Designing a nanobody against the molybdopterin synthase sulfur carrier subunit

This site poses a problem of mixed chemistry: greasy side chains, which favor burial, lie beside charges and exposed backbone, which need water or a polar partner. It belongs to the bacterial molybdopterin synthase sulfur carrier subunit. All structures and binding verdicts here come from computation, not measurement.

Target: MITVHIKLFALGRELIGTGELDWNCPEGTTVETLLKQLKNEYPRFAELTSFLTAVNMEYVEPNTALKDGDEVAIIPPVSGG

Starting nanobody: QVQLVESGGGLVQPGGSLRLSCAASGILGDPGIAGWYRQAPGKQRELVARSILGELTKYADSVKGRFTISRDNDKSTVYLQMNSLKPEDTAVYYCNIVGFLEGTGEPVRSWGQGTQVTVSS

A model of the two together, with the target as the first chain:
């Protein structure tokens, strides 16, 4: 088991009810699998249809494997103007 | 398509300041991930500063306390304030953003053309 630190913004923060969440998952869990687990635990998260994912502040593809202590940011579109 | 327009580079004396700007167009809303990188001649491109939505930031150790990344959300513009400049900061500085492509909404990564910063006594 590994623990990752999820950072949530804007609509993602509203749908989950917090801006930060610690998540325990098996070794070898990918970003894609993590998102599936989140949708299972928080069904309303499925309402977030578009977002970027960053691991340790770096944009990543969904098949990226996570490591213990990784920071995972889920970044929906945000309109400033 | 996404366009990044970088400005604010130039020649400055050690101890001086410059503010780099990167104006993005062709993306939906604000850049989700934005950063500044630099490359000196004969060196690899390196991260200088990165920002997620203006809420999280990361800096290279060599610039901490001297450089600040910031944003103007209304204009999708990303800034790098560079203070206490040193000769070793001499490099071409590149803006990089990851956002959502206008029209399709698909993720897109884009690089600026680069702006020269020269710190010379």
């Amino acid at each position: 088991m590994i623990t990752v630190h999820i950072k949530l913004f804007a609509l993602g923060r509203e749908l989950i009810g917090t801006g930060e969440l610690d998540w325990n998952c098996p070794e070898g869990t990918t970003v894609e699998t993590l998102l599936k687990q989140l949708k299972n635990e928080y069904p309303r998260f499925a309402e977030l249809t578009s977002f970027l994912t960053a691991v340790n502040m770096e944009y990543v593809e969904p098949n990226t494997a996570l490591k213990d202590g990784d920071e995972v940011a889920i970044i929906p579109p945000v309109s400033g103007g | 398509q996404v366009q990044l327009v970088e400005s604010g580079g130039g020649l400055v004396q050690p101890g001086g300041s410059l503010r780099l700007s990167c104006a993005a167009s062709g993306i939906l809303g604000d850049p989700g991930i934005a950063g500044w990188y630099r490359q000196a001649p004969g060196k690899q491109r390196e991260l200088v500063a990165r920002s997620i939505l203006g809420e999280l930031t990361k800096y290279a150790d060599s610039v901490k306390g001297r450089f600040t990344i910031s944003r103007d959300n209304d204009k999708s513009t990303v800034y790098l304030q560079m203070n206490s400049l040193k000769p070793e900061d001499t490099a071409v500085y590149y803006c990089n953003i990851v956002g959502f492509l206008e029209g399709t909404g698909e993720p897109v990564r884009s690089w600026g053309q680069g702006t020269q910063v020269t710190v010379s006594s």

Numbering is sequential along each chain, not an antibody scheme. Each round makes swaps in the parent sequence, the best binder so far.

Q: If we change glycine 32 to glutamate, arginine 50 to threonine and lysine 58 to leucine, what should we expect of binding?

A: Expect no meaningful change. Glu32 settles against target Ile75, but binder position 50 loses its hydrogen bond to target Met57, and binder Asp30 its bond to target Val78. Binder Tyr37 gains one to target Glu58, so gains and losses may cancel. The parent stays.

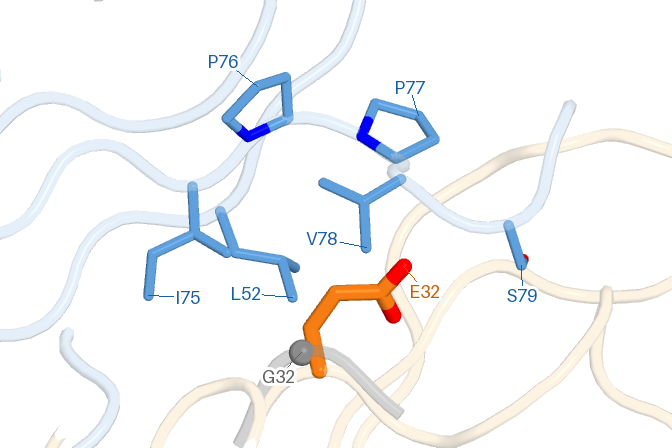
Glycine 32 to glutamate near target Leu52 and Ile75, with the old side chain gray, the new one orange and target residues blue. Only one of the repeated predictions is pictured each time, with dashes for its possible hydrogen bonds; the discussion ignores those that don't recur across predictions.

Q: My colleague asks about valine 98 to isoleucine, phenylalanine 100 to leucine and arginine 109 to glutamine: how does predicted binding compare?

A: It is comparable, and the parent stays. Ile98 still meets target Leu52 and Tyr59. Leu100 keeps most of the ring's contacts but misses target Pro76, while Gln109 finds no lasting partner. Binder Asp30 adds contact with target Val78 and Ser79, perhaps compensating.

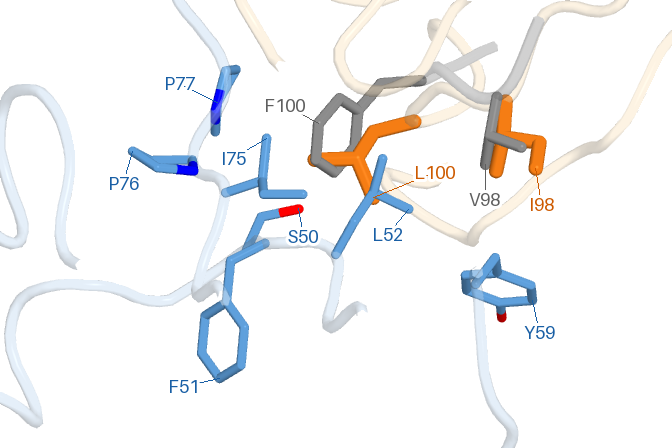
Phenylalanine 100 to leucine and valine 98 to isoleucine near target Leu52, Tyr59 and Pro76.

Q: Would you rate lysine 58 to arginine as positive, negative or null for predicted affinity?

A: Null, most likely. Arg58 still rests on target Met57 and adds a salt bridge to target Glu71, which may barely repay the cost of displacing water. The swap is dropped.

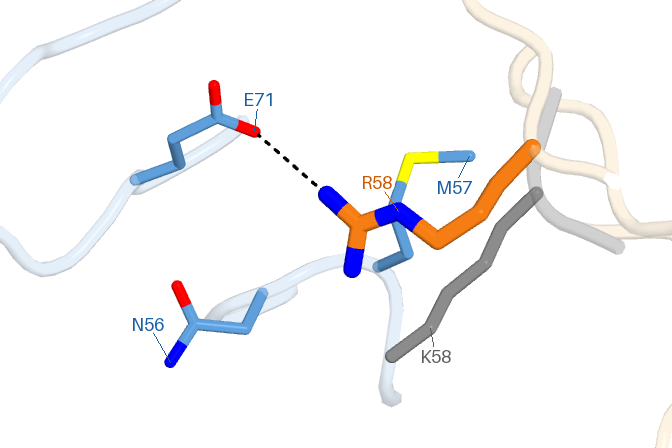
Lysine 58 to arginine near target Met57 and Glu71.

Q: In which direction do aspartate 30 to phenylalanine, proline 31 to isoleucine and arginine 109 to proline push predicted binding?

A: Steeply downward, so none is kept. Phe30 touches target Val78 but lacks the aspartate's backbone hydrogen bond to it, and binder Leu53 loses Val78 too. Ile31 makes no stable contact, while Pro109 meets target Tyr59. Moving prolines may reshape the loops, though no single swap can be blamed.

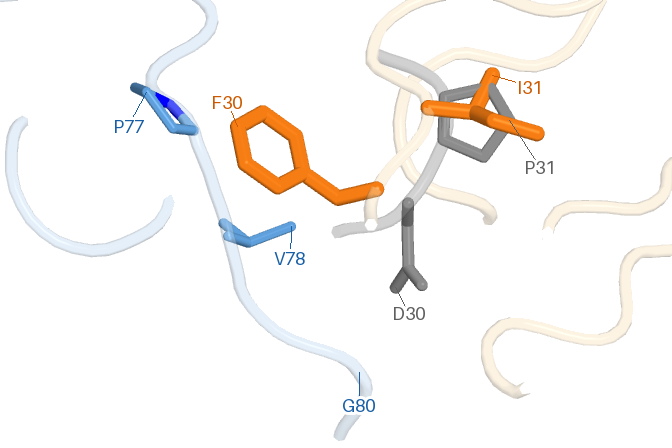
Aspartate 30 to phenylalanine and proline 31 to isoleucine near target Pro77, Val78 and Gly80.

Q: Does glycine 32 to alanine make this a better binder in the model?

A: Yes, it does, and this becomes the parent sequence. Glycine only grazes target Leu52 and Ile75, whereas alanine's methyl group sits against both. It may fill a small hydrophobic gap or steady CDR1, the first binding loop.

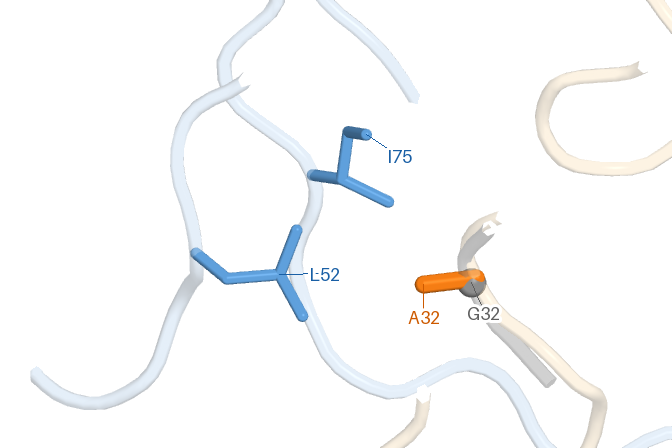
Glycine 32 to alanine beside target Leu52 and Ile75.

Q: Is predicted binding lost, preserved or gained with arginine 50 to tyrosine?

A: It declines, and the parent stays. In this parent, Arg50 hydrogen-bonds to the backbone of target Met57 and forms a salt bridge with target Glu58. Tyrosine keeps only the packing on Met57. Binder Arg109 picks up Glu58, apparently without making up the loss.

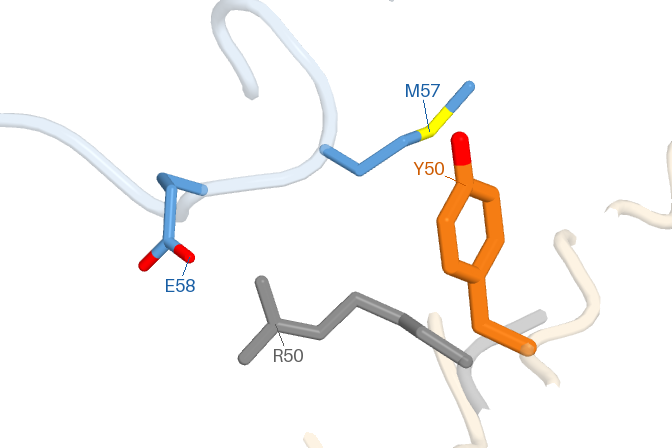
Arginine 50 to tyrosine beside target Met57 and Glu58.

Q: If we introduce serine 51 to glycine, valine 98 to alanine and arginine 109 to histidine, what should we expect?

A: Expect a decline in binding, so the parent stays. His109 rests on target Tyr59 but gives up arginine's hydrogen bond to its backbone. Ala98 offers that tyrosine less surface, and Gly51, still scarcely touching the target, may loosen CDR2. Any of these could contribute.

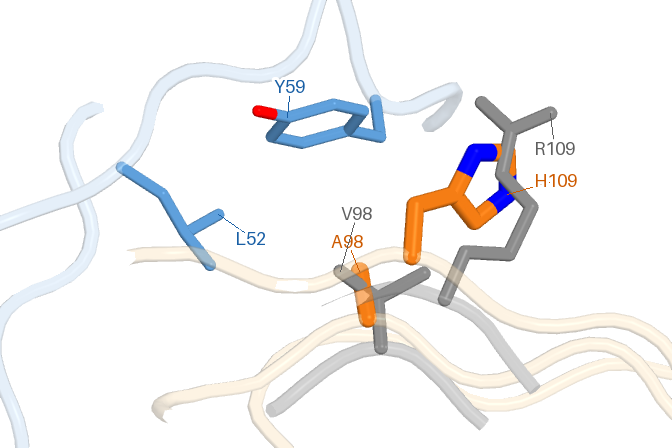
Valine 98 to alanine and arginine 109 to histidine near target Leu52 and Tyr59.

Q: My colleague wants your opinion of glycine 29 to arginine, aspartate 30 to glycine and leucine 53 to isoleucine: stronger or weaker?

A: Predicted binding is far weaker, and all are dropped. Arg29 reaches target Ser79, and Ile53 keeps leucine's partners. Gly30, however, loses the hydrogen bonds to target Val78 and Gly80, making it the leading suspect, though it is not tested alone.

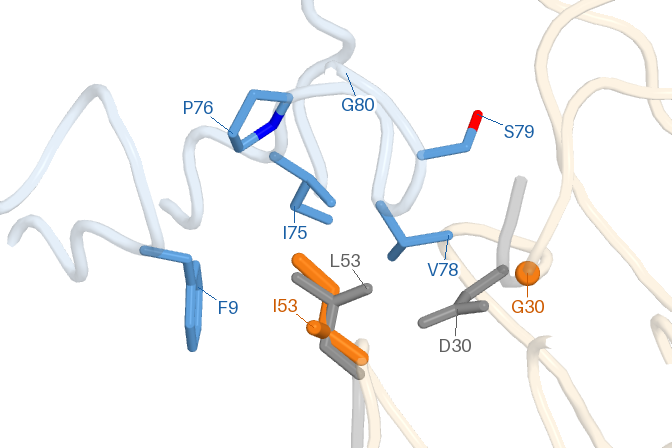
Leucine 53 to isoleucine and aspartate 30 to glycine near target Phe9, Val78 and Gly80.

Q: How would you rate arginine 50 to phenylalanine for predicted affinity?

A: Negative, most likely, so Arg50 stays. Like tyrosine, phenylalanine lies against target Met57 but supplies neither the backbone hydrogen bond nor the salt bridge to target Glu58. An uncharged ring seems a poor match for these oxygen atoms.

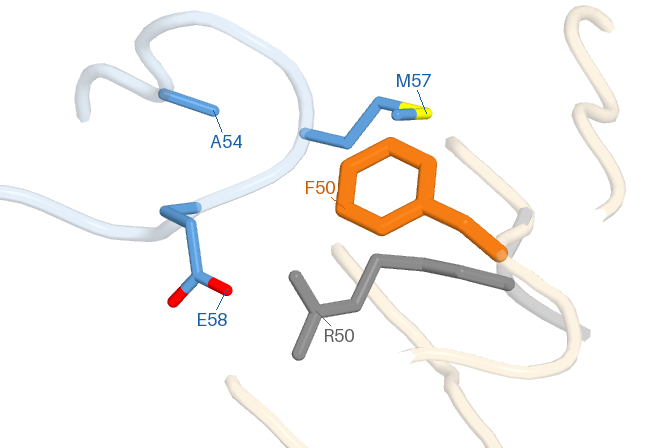
Arginine 50 to phenylalanine beside target Met57 and Glu58.

Q: Which way does glycine 29 to aspartate push predicted binding?

A: Downward, and the parent stays. Glycine only brushes target Val78 and Ser79, while aspartate presses against Ser79. The contacts do not explain the decline, though a carboxylate without a positive partner may be costly here.

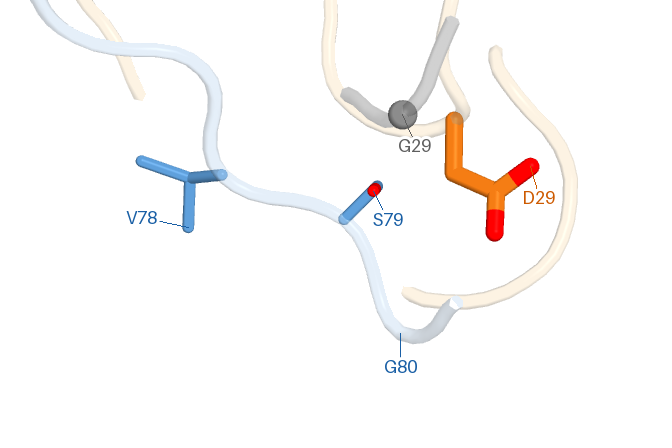
Glycine 29 to aspartate near target Val78 and Ser79.

Q: Does phenylalanine 100 to valine make a better or worse binder in the model?

A: A much worse one, so Phe100 stays. The ring spans target Phe51, Leu52, Pro76 and Pro77, whereas valine reaches only Leu52. Valine is hydrophobic too, but appears too short to cover this patch.

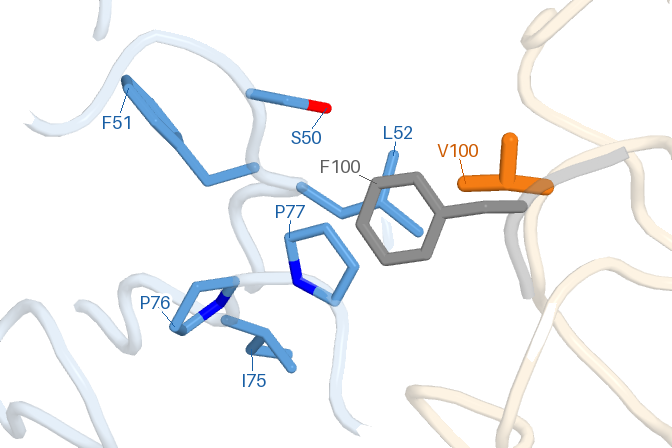
Phenylalanine 100 to valine near target Phe51, Leu52, Pro76 and Pro77.

Q: Is predicted binding lost, preserved or gained with serine 51 to glutamate?

A: It is gained, and Glu51 joins the parent sequence. Both side chains only skim target Met57, and binder Ala32 even loses its packing on target Leu52 and Ile75. The contacts do not account for the gain, which may arise within the nanobody.

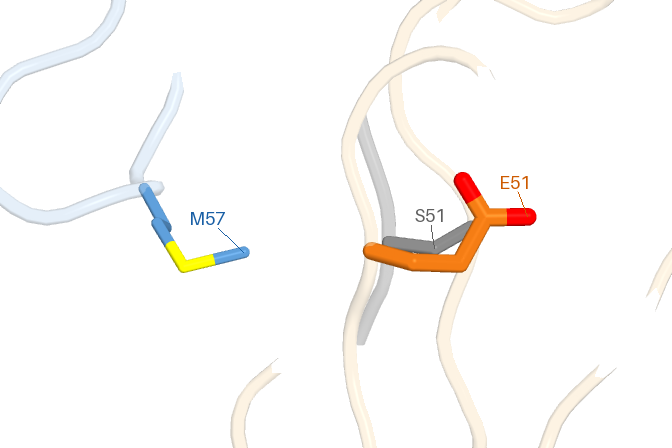
Serine 51 to glutamate near target Met57.

Q: If we introduce glycine 29 to arginine alone, should we expect binding to shift?

A: No, expect no meaningful change. Arg29 lies along target Pro77 and Val78, and binder Tyr37 gains a hydrogen bond to target Glu58, with no evident benefit. The parent stays.

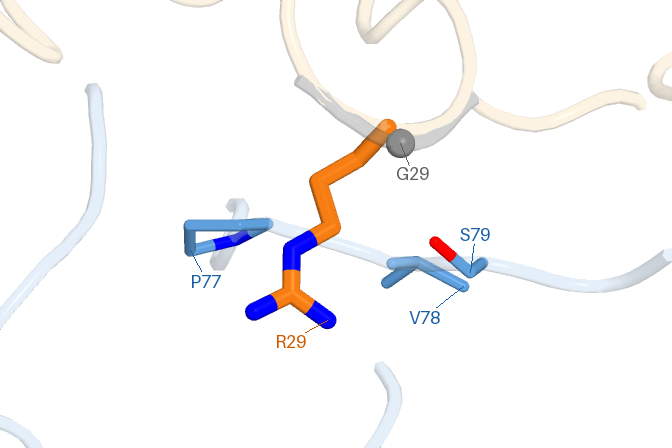
Glycine 29 to arginine near target Pro77 and Val78.

Q: My colleague asks about phenylalanine 100 to leucine alone: does it bind more poorly or more strongly?

A: Far more poorly, the model predicts, so Phe100 stays. Leucine holds target Leu52 and Pro77 but loses Phe51 and Pro76. It was tolerated earlier, with companion swaps in a different parent, where it still reached target Phe51. Its fit seems to depend on its surroundings.

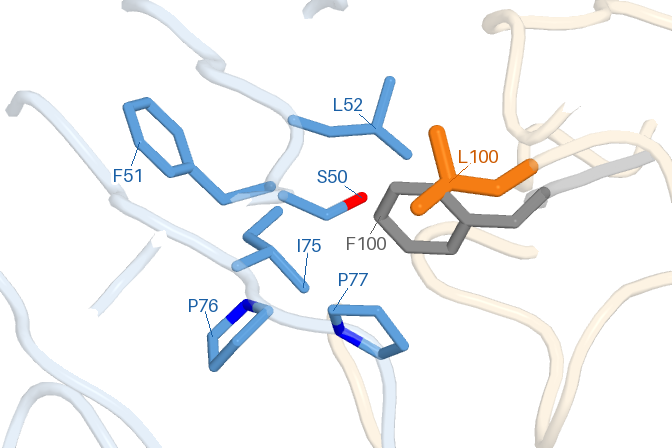
Phenylalanine 100 to leucine near target Phe51, Leu52, Pro76 and Pro77.

Q: Would you rate glutamate 51 to tyrosine as positive, negative or null for predicted affinity?

A: Strongly negative, most likely, and Glu51 stays. Tyrosine also hardly meets target Met57, while binder Ala32 regains target Leu52. Again the contacts offer no explanation, though a bulky ring might disturb CDR2.

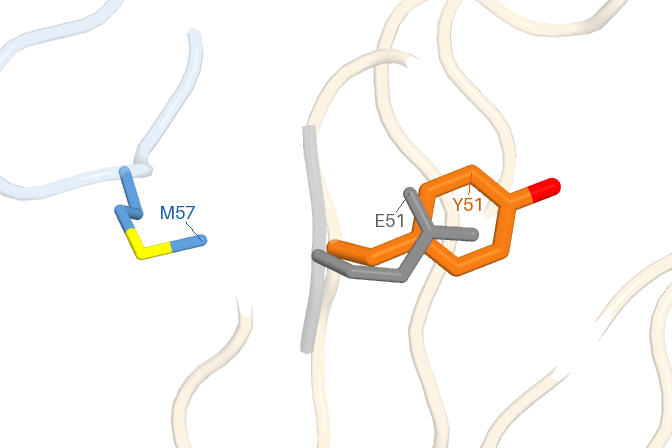
Glutamate 51 to tyrosine near target Met57.

Q: In which direction does isoleucine 52 to alanine push predicted binding?

A: Downward, so the swap is dropped. Binder Ile52 bridges target Phe9, Met57 and Ile75. Alanine falls short of Ile75, probably leaving a gap, and binder Ile33 and Lys58 lose contact with target Tyr59 and Met57, respectively.

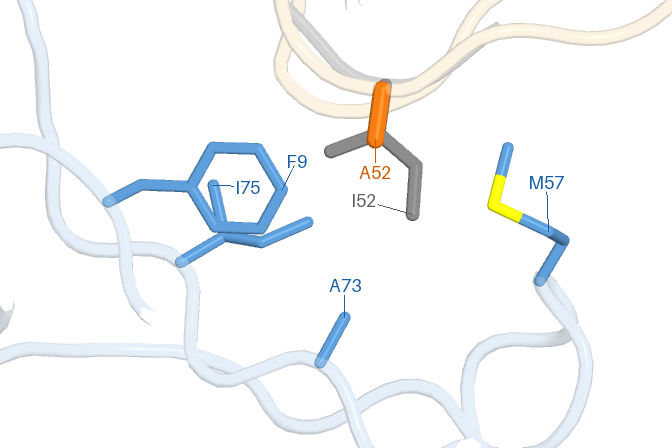
Isoleucine 52 to alanine among target Phe9, Met57 and Ile75.

Q: Do alanine 32 to methionine, threonine 57 to asparagine and proline 107 to alanine make a better binder in the model?

A: No, a worse one, and the parent stays. Met32 reaches target Leu52, Ile75, Pro76 and Pro77, but binder Phe100 loses Pro76, suggesting crowding. Ala107 gives up target Leu52, while Asn57 remains peripheral. The blame cannot be divided.

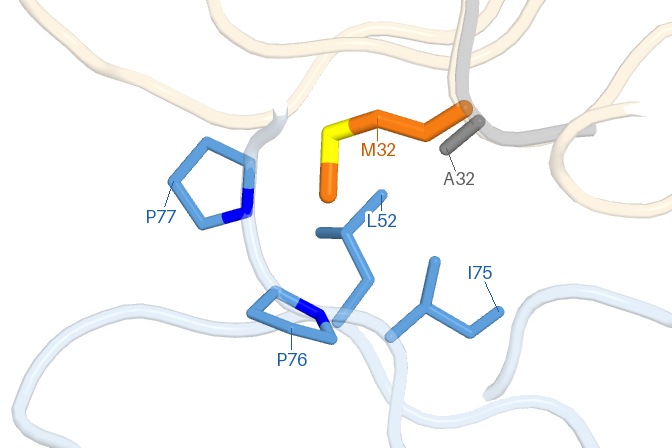
Alanine 32 to methionine near target Leu52, Ile75, Pro76 and Pro77.

Q: Is predicted binding lost, preserved or gained with arginine 50 to lysine, leucine 56 to valine and threonine 57 to phenylalanine?

A: It is gained, and all are kept. Lys50 preserves the hydrogen bond to target Met57 and the salt bridge to target Glu58. Val56 retains target Phe9 and adds Met57, while Phe57, like threonine, makes little contact. No swap can be credited alone.

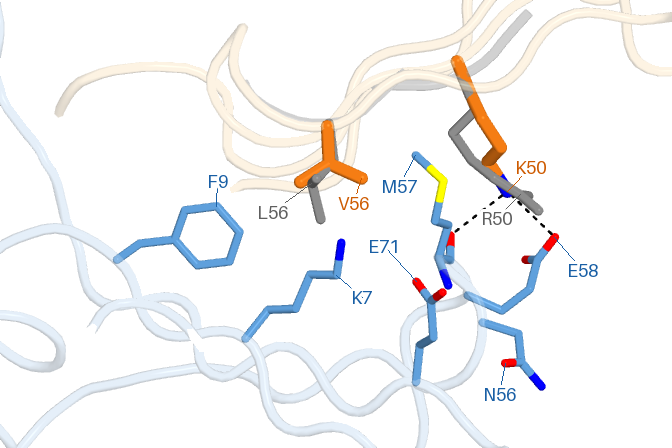
Arginine 50 to lysine and leucine 56 to valine near target Phe9, Met57 and Glu58.

The best design overall carries Ala32, Lys50, Glu51, Val56 and Phe57. It is predicted to bind far better than the start, with an interface modelled confidently.

Final sequence: QVQLVESGGGLVQPGGSLRLSCAASGILGDPAIAGWYRQAPGKQRELVAKEILGEVFKYADSVKGRFTISRDNDKSTVYLQMNSLKPEDTAVYYCNIVGFLEGTGEPVRSWGQGTQVTVSS

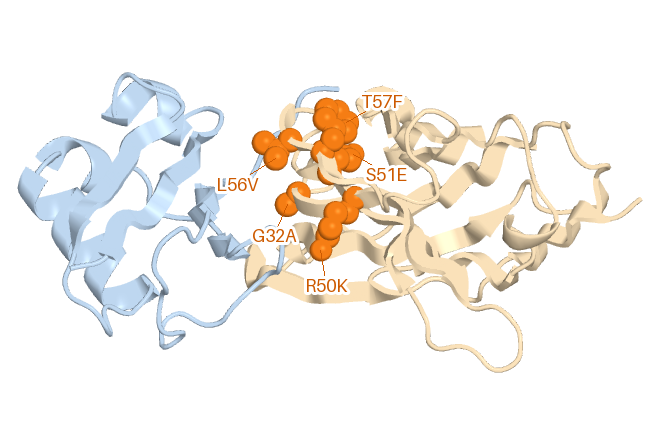
The final complex, with the target pale blue, the binder pale orange and side chains that differ from the start as orange spheres.

The predictions favor broad hydrophobic cover: phenylalanine at binder position 100 over target Phe51, Leu52, Pro76 and Pro77, and isoleucine at binder position 52 among target Phe9, Met57 and Ile75. Binder Ile33, Leu53, Val56, Val98 and Pro107 extend that surface.

They also favor polar anchors: lysine or arginine at binder position 50 for the target's Met57 backbone and Glu58, and, less directly tested, binder Asp30 for the backbone of target Val78 and Gly80. Alanine suits binder position 32, and glutamate suits 51 for reasons unclear. In the binder, the predictions argue against shrinking 52 or 100, rings at 50, tyrosine at 51 and aspartate at 29.